# Designing a minibinder against arsenate reductase

The binder covered a surface of a Spirochaetales bacterium arsenate reductase where strands meet a helix and neighboring loops. It was a largely polar patch, with hydroxyl groups, amides and both kinds of charge around a few hydrophobic side chains.

Target sequence: MKTMTVQLFVRKADRESQKAERWLKERRKDFARIDVDVQPPSPAELESVVRYFHGDWNSLFDTTGKSWKNGGFSWKVFDPKSELLAHPELLKLPILRSSHQVLLGFDAGKYEKFFLDL

Starting binder: QEELIEEYEEFIIKNPDAPKYFFKGVQYYRDYLAKAWDGDDDSDEKKEELKQKAIEAFLEYKRYLAEQQ

Predicted complex (target, then binder):
Amino acid sequence: MKTMTVQLFVRKADRESQKAERWLKERRKDFARIDVDVQPPSPAELESVVRYFHGDWNSLFDTTGKSWKNGGFSWKVFDPKSELLAHPELLKLPILRSSHQVLLGFDAGKYEKFFLDL
Amino acid sequence: QEELIEEYEEFIIKNPDAPKYFFKGVQYYRDYLAKAWDGDDDSDEKKEELKQKAIEAFLEYKRYLAEQQ
């Protein structure tokens, strides 16, 4: 594969996703924008992402959001993989991916390093 | 074949609304990338199947666009 494909998983109304998208556009970075409300991440995609977090599916949740709190996840037993596949609104966004890097959440310094290491 | 996948990747970058019109092809491509980025095993039959389905969907979409002219 010769292309340097970069993916950005976002939600339109998500503030951190908006910051990431703005950061990339201001710096003229090419990326494939993936709106998770239009076409959510597949099992294969989330499995690929979680490998960068030592297989810890819990790390992929946005625990500060309304969906997390309303679902009672702080005090119930659940299968994190099944929950994220069924409820992509629980995902921590944005997700920036390349062939060898995954960043979860927006951080300008980490984004800068991502493109240096591309 | 590799030229077509590169053309497809360029198309996706330049057309962020593509999933609204050709959802299945975009899904095949994304699953192909997920498999490809997990390893370098060229003998992976599932990875190659997804690549071919993404290419077929892209060619079908290109024919559709040409017919609209």
């Amino acid at each position: 594969m010769k292309t340097m494909t970069v993916q950005l998983f976002v939600r339109k109304a998500d503030r951190e996703s908006q910051k990431a998208e703005r950061w990339l556009k201001e710096r003229r970075k090419d990326f494939a924008r993936i709106d998770v409300d239009v076409q959510p991440p597949s099992p294969a995609e989330l499995e690929s992402v979680v490998r960068y977090f030592h297989g810890d599916w819990n790390s992929l949740f946005d625990t500060t959001g309304k969906s997390w709190k309303n679902g009672g996840f702080s005090w119930k037993v659940f299968d994190p993989k099944s929950e994220l596949l069924a409820h992509p609104e629980l995902l921590k966004l944005p997700i920036l991916r390349s062939s060898h890097q995954v960043l979860l959440g927006f951080d300008a310094g980490k984004y800068e390093k991502f493109f240096l290491d591309l | 074949q590799e030229e077509l996948i590169e053309e497809y990747e360029e198309f996706i970058i330049k057309n962020p609304d593509a999933p609204k019109y050709f959802f299945k092809g975009v899904q095949y491509y994304r699953d192909y990338l997920a498999k490809a980025w997990d390893g370098d095993d060229d003998s992976d039959e599932k990875k190659e199947e997804l690549k071919q389905k993404a290419i077929e969907a892209f060619l079908e979409y290109k024919r559709y666009l040409a017919e609209q002219q």

The 69-residue binder faced the target mainly with its second helix. All structures here, and all verdicts on whether binding rose, fell or held, came from computation rather than measurement. Each mutant was built from, and compared with, the working design, meaning the best binder up to that point.

## 1. F23P+D38L

Binder F23 lay against target Q39 and hydrogen-bonded to it through the backbone. Binder D38 hydrogen-bonded to target S48 and formed a salt bridge with target R51.

Predicted binding was stronger, and this mutant became the working design. P23 kept the backbone bond, while L38 rested on target S48 and made a backbone hydrogen bond to target R51. Nonpolar packing may have suited this spot better than an exposed salt bridge, though neither edit was tested alone.

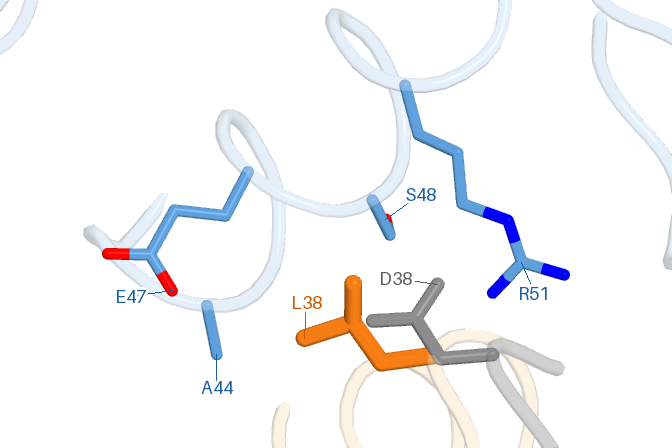
D38L near target A44, E47, S48 and R51, with the old side chain gray, the new one orange and target residues blue. Dashes in these pictures mark polar contacts in a single prediction; some don't hold up in repeat predictions, and the text doesn't count them.

## 2. P19G+A36E

Binder P19, in a loop, leaned on target Q39, and A36 had no lasting contact.

Predicted binding was about the same, so neither edit was kept. G19 only grazed target V38 and Q39, and E36 found no partner. The proline's contact was apparently dispensable or was offset by small gains elsewhere.

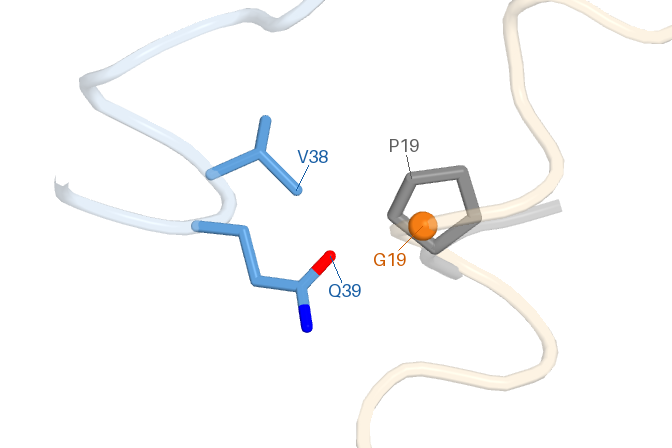
P19G beside target V38 and Q39.

## 3. I12L+P19G

Binder I12, in the first helix, brushed target A32, and P19 still leaned on target Q39.

The pair was computed to be favorable, and both edits were kept. L12 stayed at the margin, while binder I13 shifted from target A32 to D30. Comparison with mutant 2 pointed tentatively to leucine, which favors helices more than isoleucine does.

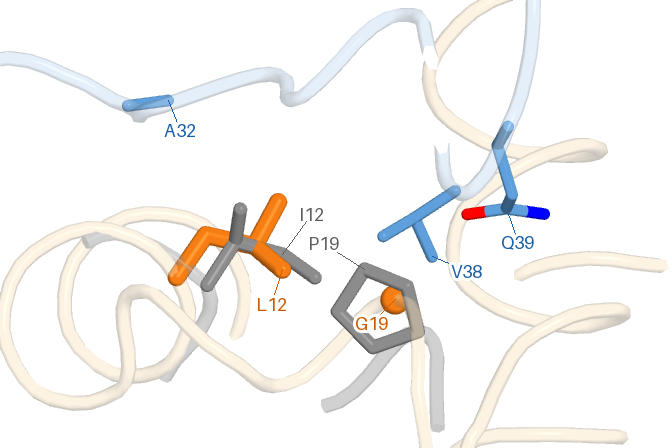
I12L and P19G with target A32, V38 and Q39.

## 4. A36P+L38D+F58Y

Binder L38 sat against target S48 and R51, whereas A36 and third-helix F58 had no regular partners.

By the model, this mutant was far less likely to bind, and it was dropped. P36 met target R51, but D38 disengaged and binder W37 lost target T5, Q7 and R97. Proline may have distorted the helix, compounding the loss of leucine.

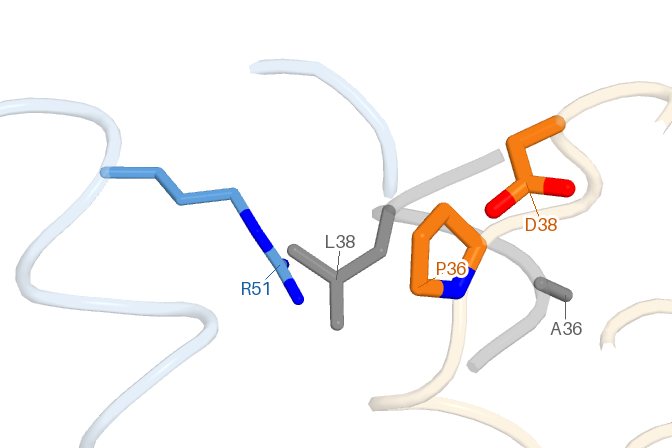
A36P and L38D near target R51, with the old binder superposed on the new pose.

## 5. A36E+W37D

Binder W37 spread across target T5, Q7, R97, S98 and S99, with a backbone bond to target R51. Its neighbor A36 made no lasting contact.

The edits were expected to hurt and were not kept. D37 formed a salt bridge with target R97 and a hydrogen bond with target Y52, while E36 skimmed target M1 and T3. In this setting, the polar bonds apparently did not repay the loss of the broad ring.

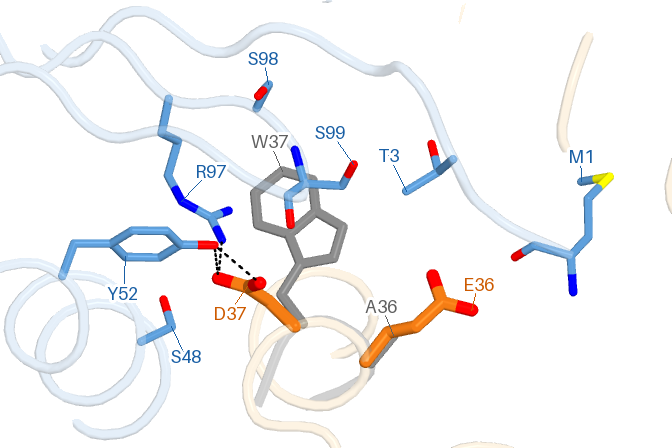
A36E and W37D among target M1, T3, S48, Y52, R97, S98 and S99.

## 6. A34I+G39A

Binder A34 nestled against target A44 and E45, and loop residue G39 lightly touched target R51.

Predicted binding was much weaker, leaving the working design unchanged. I34 retained only target E45, A39 made no contact, and binder D31 lost its hydrogen bond to target S42. The branched isoleucine may have pushed the helices apart, or the loop may have needed glycine's flexibility.

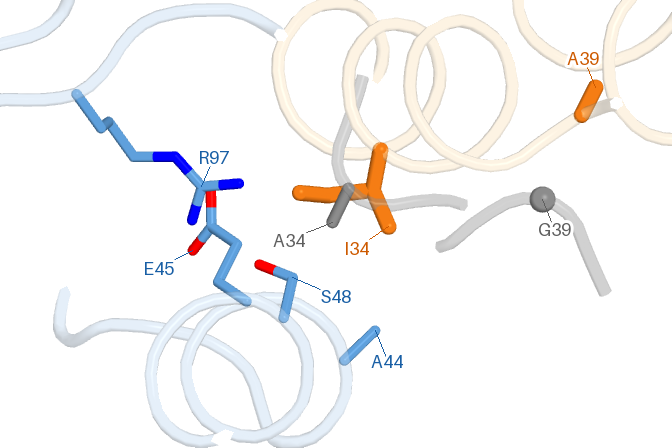
A34I and G39A with target A44, E45, S48 and R97.

## 7. L12Y+I13T

Binder L12 grazed target A32, and I13 rested on target D30.

This pair was computed to be strongly unfavorable and was discarded. Y12 reached target T5 and A32 and hydrogen-bonded to target Q7, while T13 stayed on target D30. However, binder E9 lost target T5 and binder K20 lost target V38. The larger ring may have shifted the first helix, or threonine may have destabilized it.

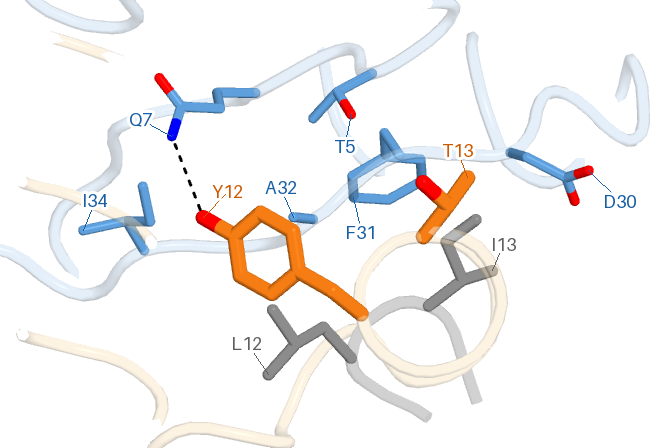
L12Y and I13T facing target T5, Q7, D30, F31, A32 and I34.

## 8. E9S+R30I

Binder E9 hydrogen-bonded to target T5. Binder R30 lay along target I34, paired with target E45 and donated hydrogen bonds to the backbone of target Q39 and P40.

The model rated this mutant far less likely to bind, and it was set aside. No reliable bound structure emerged. R30I was the likelier cause, since isoleucine can replace neither arginine's charge nor its side-chain hydrogen bonds.

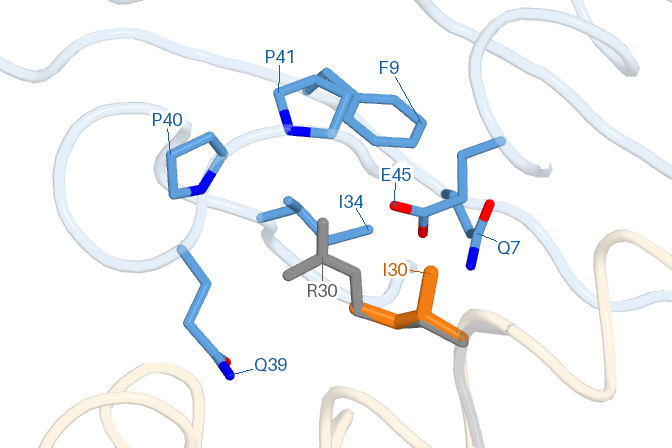
R30I, superposed on the working design's pose, near target I34, Q39, P40 and E45.

## 9. I13D+W37Y

Binder I13 touched target D30, and W37 covered the patch around target T5, Q7 and R97.

These edits were expected to hurt greatly and were not carried forward. The binder could not be placed with confidence. Aspartate may have been repelled by target D30, though the smaller ring at binder position 37 could also have contributed.

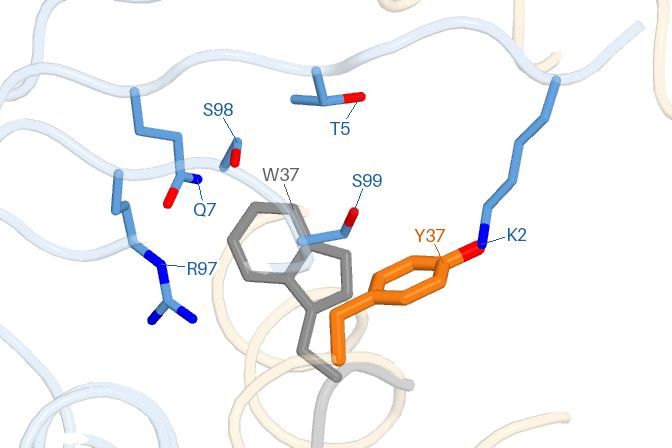
W37Y, overlaid on the working design's pose, with target T5, Q7, R97, S98 and S99.

## 10. G19Y+L38D

Binder G19 skimmed target V38 and Q39, while L38 lay against target S48 and R51.

Predicted binding weakened, and the working design stood. D38 recovered its original hydrogen bond and salt bridge with those partners, and Y19 covered target V38 and Q39, but binder K20 lost target V38. The cost of stripping water from aspartate may have outweighed its bonds, or tyrosine may have disturbed the loop.

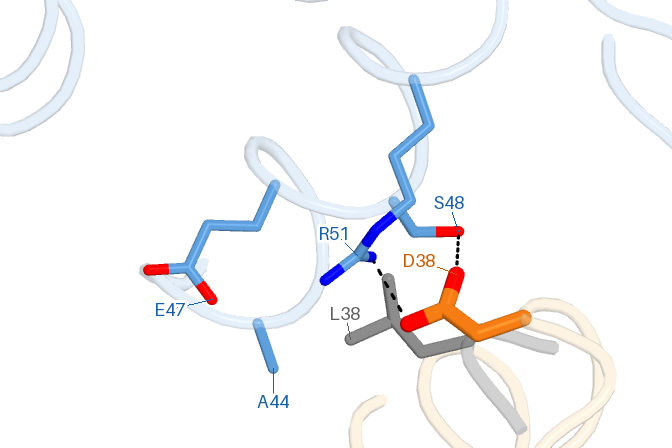
L38D beside target A44, E47, S48 and R51.

## 11. A36E+W37D+K47M

Binder W37 still spanned the patch around target R97. Neither A36 nor third-helix K47 had a regular target partner.

The combination was computed to be favorable and became the working design. D37 formed salt bridges with target R51 and R97 and hydrogen-bonded to target Y52, while E36 and M47 stayed clear of the target. Only K47M separated this mutant from mutant 5, so it made the difference in this background. It presumably acted indirectly, perhaps by steadying the helical bundle and positioning D37 among the basic residues.

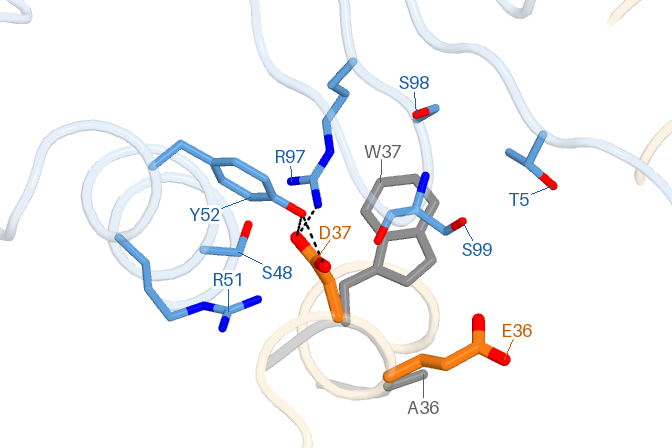
A36E and W37D with target S48, R51, Y52 and R97.

## 12. K35L+S43N+E49A

Binder K35 brushed target A44, while S43 and E49, in the third helix, lay off the interface.

Predicted binding was weaker, so none of the edits was retained. The new residues gained no partners, and binder E6 and K20 lost target M1 and V38, respectively. Local contacts did not explain the decline.

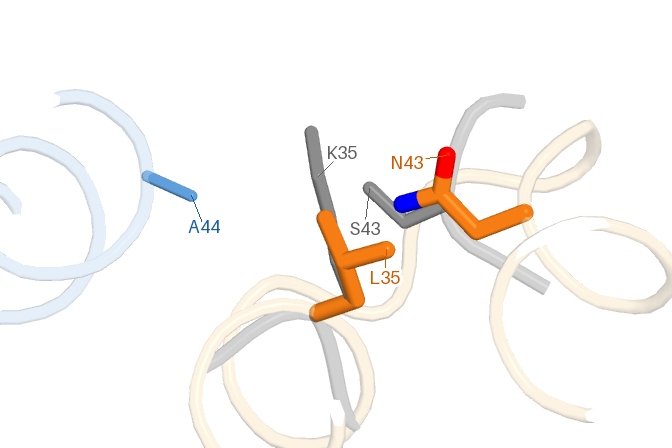
K35L and S43N, with target A44.

## 13. G19F+Q27N+D31R

Binder G19 grazed target V38 and Q39, and Q27 skirted target Q39, P40, S42 and E45. Binder D31 hydrogen-bonded to target S42, close to the like charge of target E45.

By the model, binding became much less likely, and the mutant was dropped. Its docking was too uncertain to interpret. Although arginine might seem to suit target E45, it could have crowded binder R30 and forfeited the serine bond. The other edits could equally have been responsible.

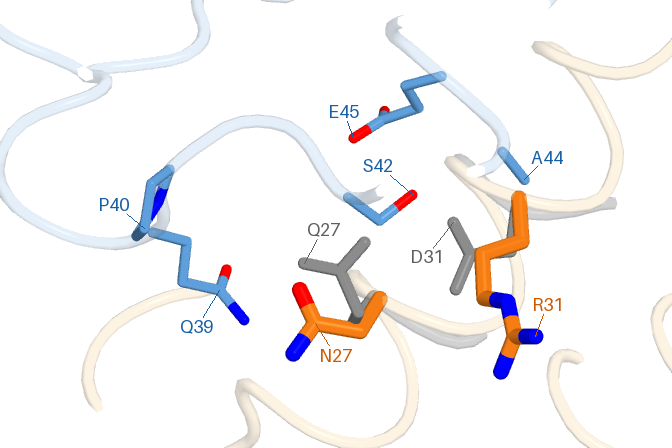
Q27N and D31R, placed on the working design's pose, near target Q39, P40, S42 and E45.

## 14. Q1M+K35L

Binder Q1, at the chain's tip, had no lasting contact, and K35 lightly touched target A44.

The pair was computed to be highly unfavorable and was not kept. Neither new residue engaged the target further. Binder E6 lost target M1, while binder L38 gained target E47 and binder D40 paired with target R51. These shifts did not account for so large a decline.

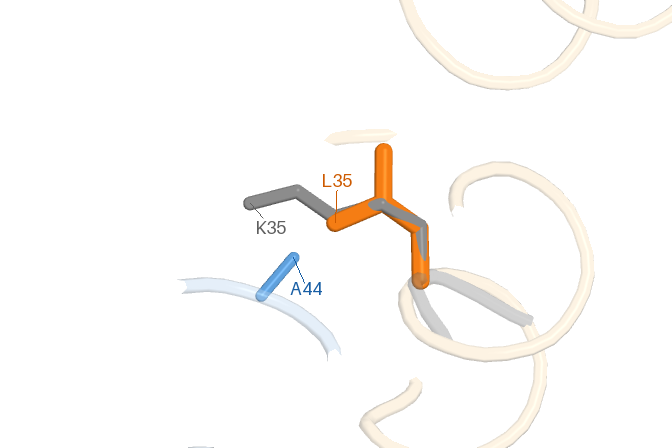
K35L next to target A44.

## 15. L12V+K20R+P23M

Binder L12 brushed target A32, K20 rested on target V38, and P23 made a backbone hydrogen bond to target Q39.

Predicted binding was far weaker, and the working design remained. The model found no dependable arrangement for the complex. Losing proline's rigidity or introducing valine, a poor helix former, might have loosened the binder.

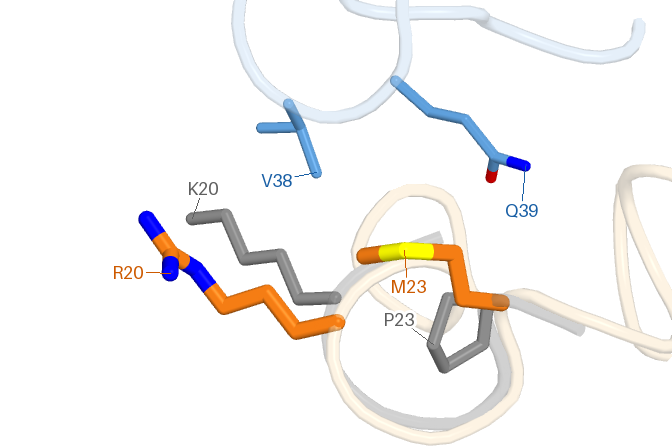
K20R and P23M near target V38 and Q39.

## 16. S43N+E49A

Neither S43 nor E49 of the binder made regular contact with the target.

The edits were expected to hurt and were left behind. Both positions remained off the interface, while binder Y29 gained a hydrogen bond to target T5 and binder E6 lost target M1. The decline in mutant 12 therefore did not require K35L. Serine may have helped start the third helix, or glutamate may have stabilized it.

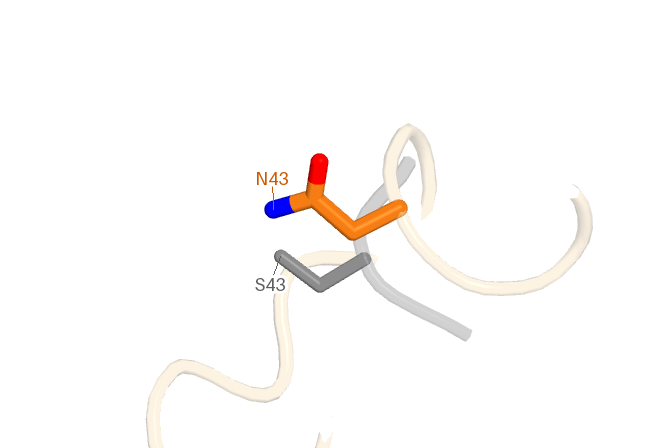
S43N, with no target residue near enough to show.

## 17. L38D+E49A

Binder L38 rested on target S48, and E49 had no target partner.

This mutant was much less likely to bind, by the model, and was discarded. No trustworthy complex was obtained. Aspartate would have removed nonpolar packing and added a charge beside binder D37, although E49A had also appeared in other unfavorable mutants.

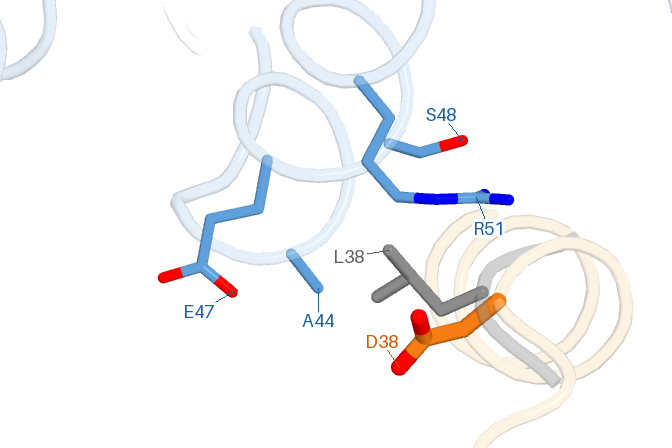
L38D with target A44, E47, S48 and R51.

## 18. E9A+K35L

Binder E9 lay against target T5, and K35 grazed target A44.

Predicted binding was stronger, and both edits were kept. A9 and L35 touched those partners only lightly, but binder E36 now met target K2 and hydrogen-bonded to the backbone of target T3. A smaller residue at position 9 may have let the target's N-terminal segment settle against the second helix. K35L had also appeared in unfavorable mutants, so its own contribution remained unclear.

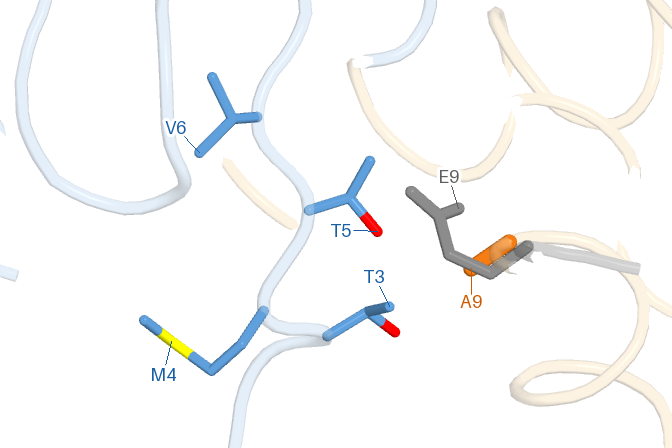
E9A beside target T3, M4, T5 and V6.

## What this target wants from a binder

Mutant 18 was the best design overall, with a confidently modelled interface and much stronger predicted binding than the start. It carried E9A+I12L+P19G+F23P+K35L+A36E+W37D+D38L+K47M.

Final binder: QEELIEEYAEFLIKNPDAGKYFPKGVQYYRDYLALEDLGDDDSDEKMEELKQKAIEAFLEYKRYLAEQQ

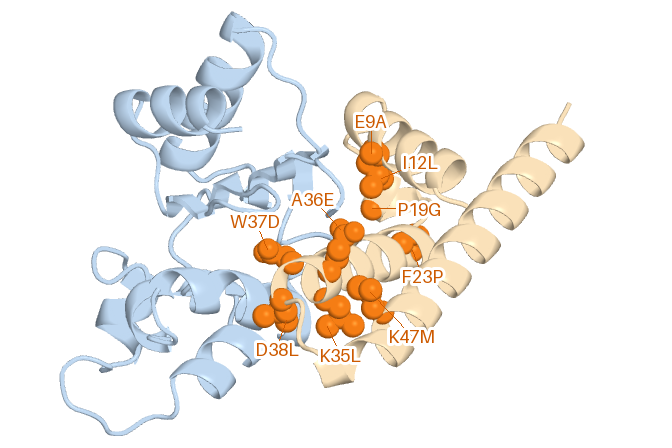
The final complex, with the target pale blue, the binder pale orange and side chains differing from the start as orange spheres.

The predictions favored an interface carried by the binder's second helix. Arginine at position 30 reached target E45 and the backbone of target Q39 and P40, aspartate at 31 bonded to target S42, and a small alanine at 34 fitted against target A44 and E45. Proline at 23 preserved the backbone bond to target Q39, and leucine at 38 covered target S48 and R51.

Acidic binder residues suited the basic end of the site: E36 met target K2 and T3, D37 engaged target K2, Y52 and R97, and D40 paired with target R51. The E36 and D37 pair improved on alanine and tryptophan only alongside binder M47. In the first helix, the predictions favored alanine at 9, leucine at 12 and isoleucine at 13.

Because edits came in groups, the warnings were tentative. The predictions argued against replacing binder R30, putting aspartate at 13 or 38, proline at 36, or bulky side chains at 19 or 34. They also discouraged changing binder S43 and E49 together, although neither touched the target.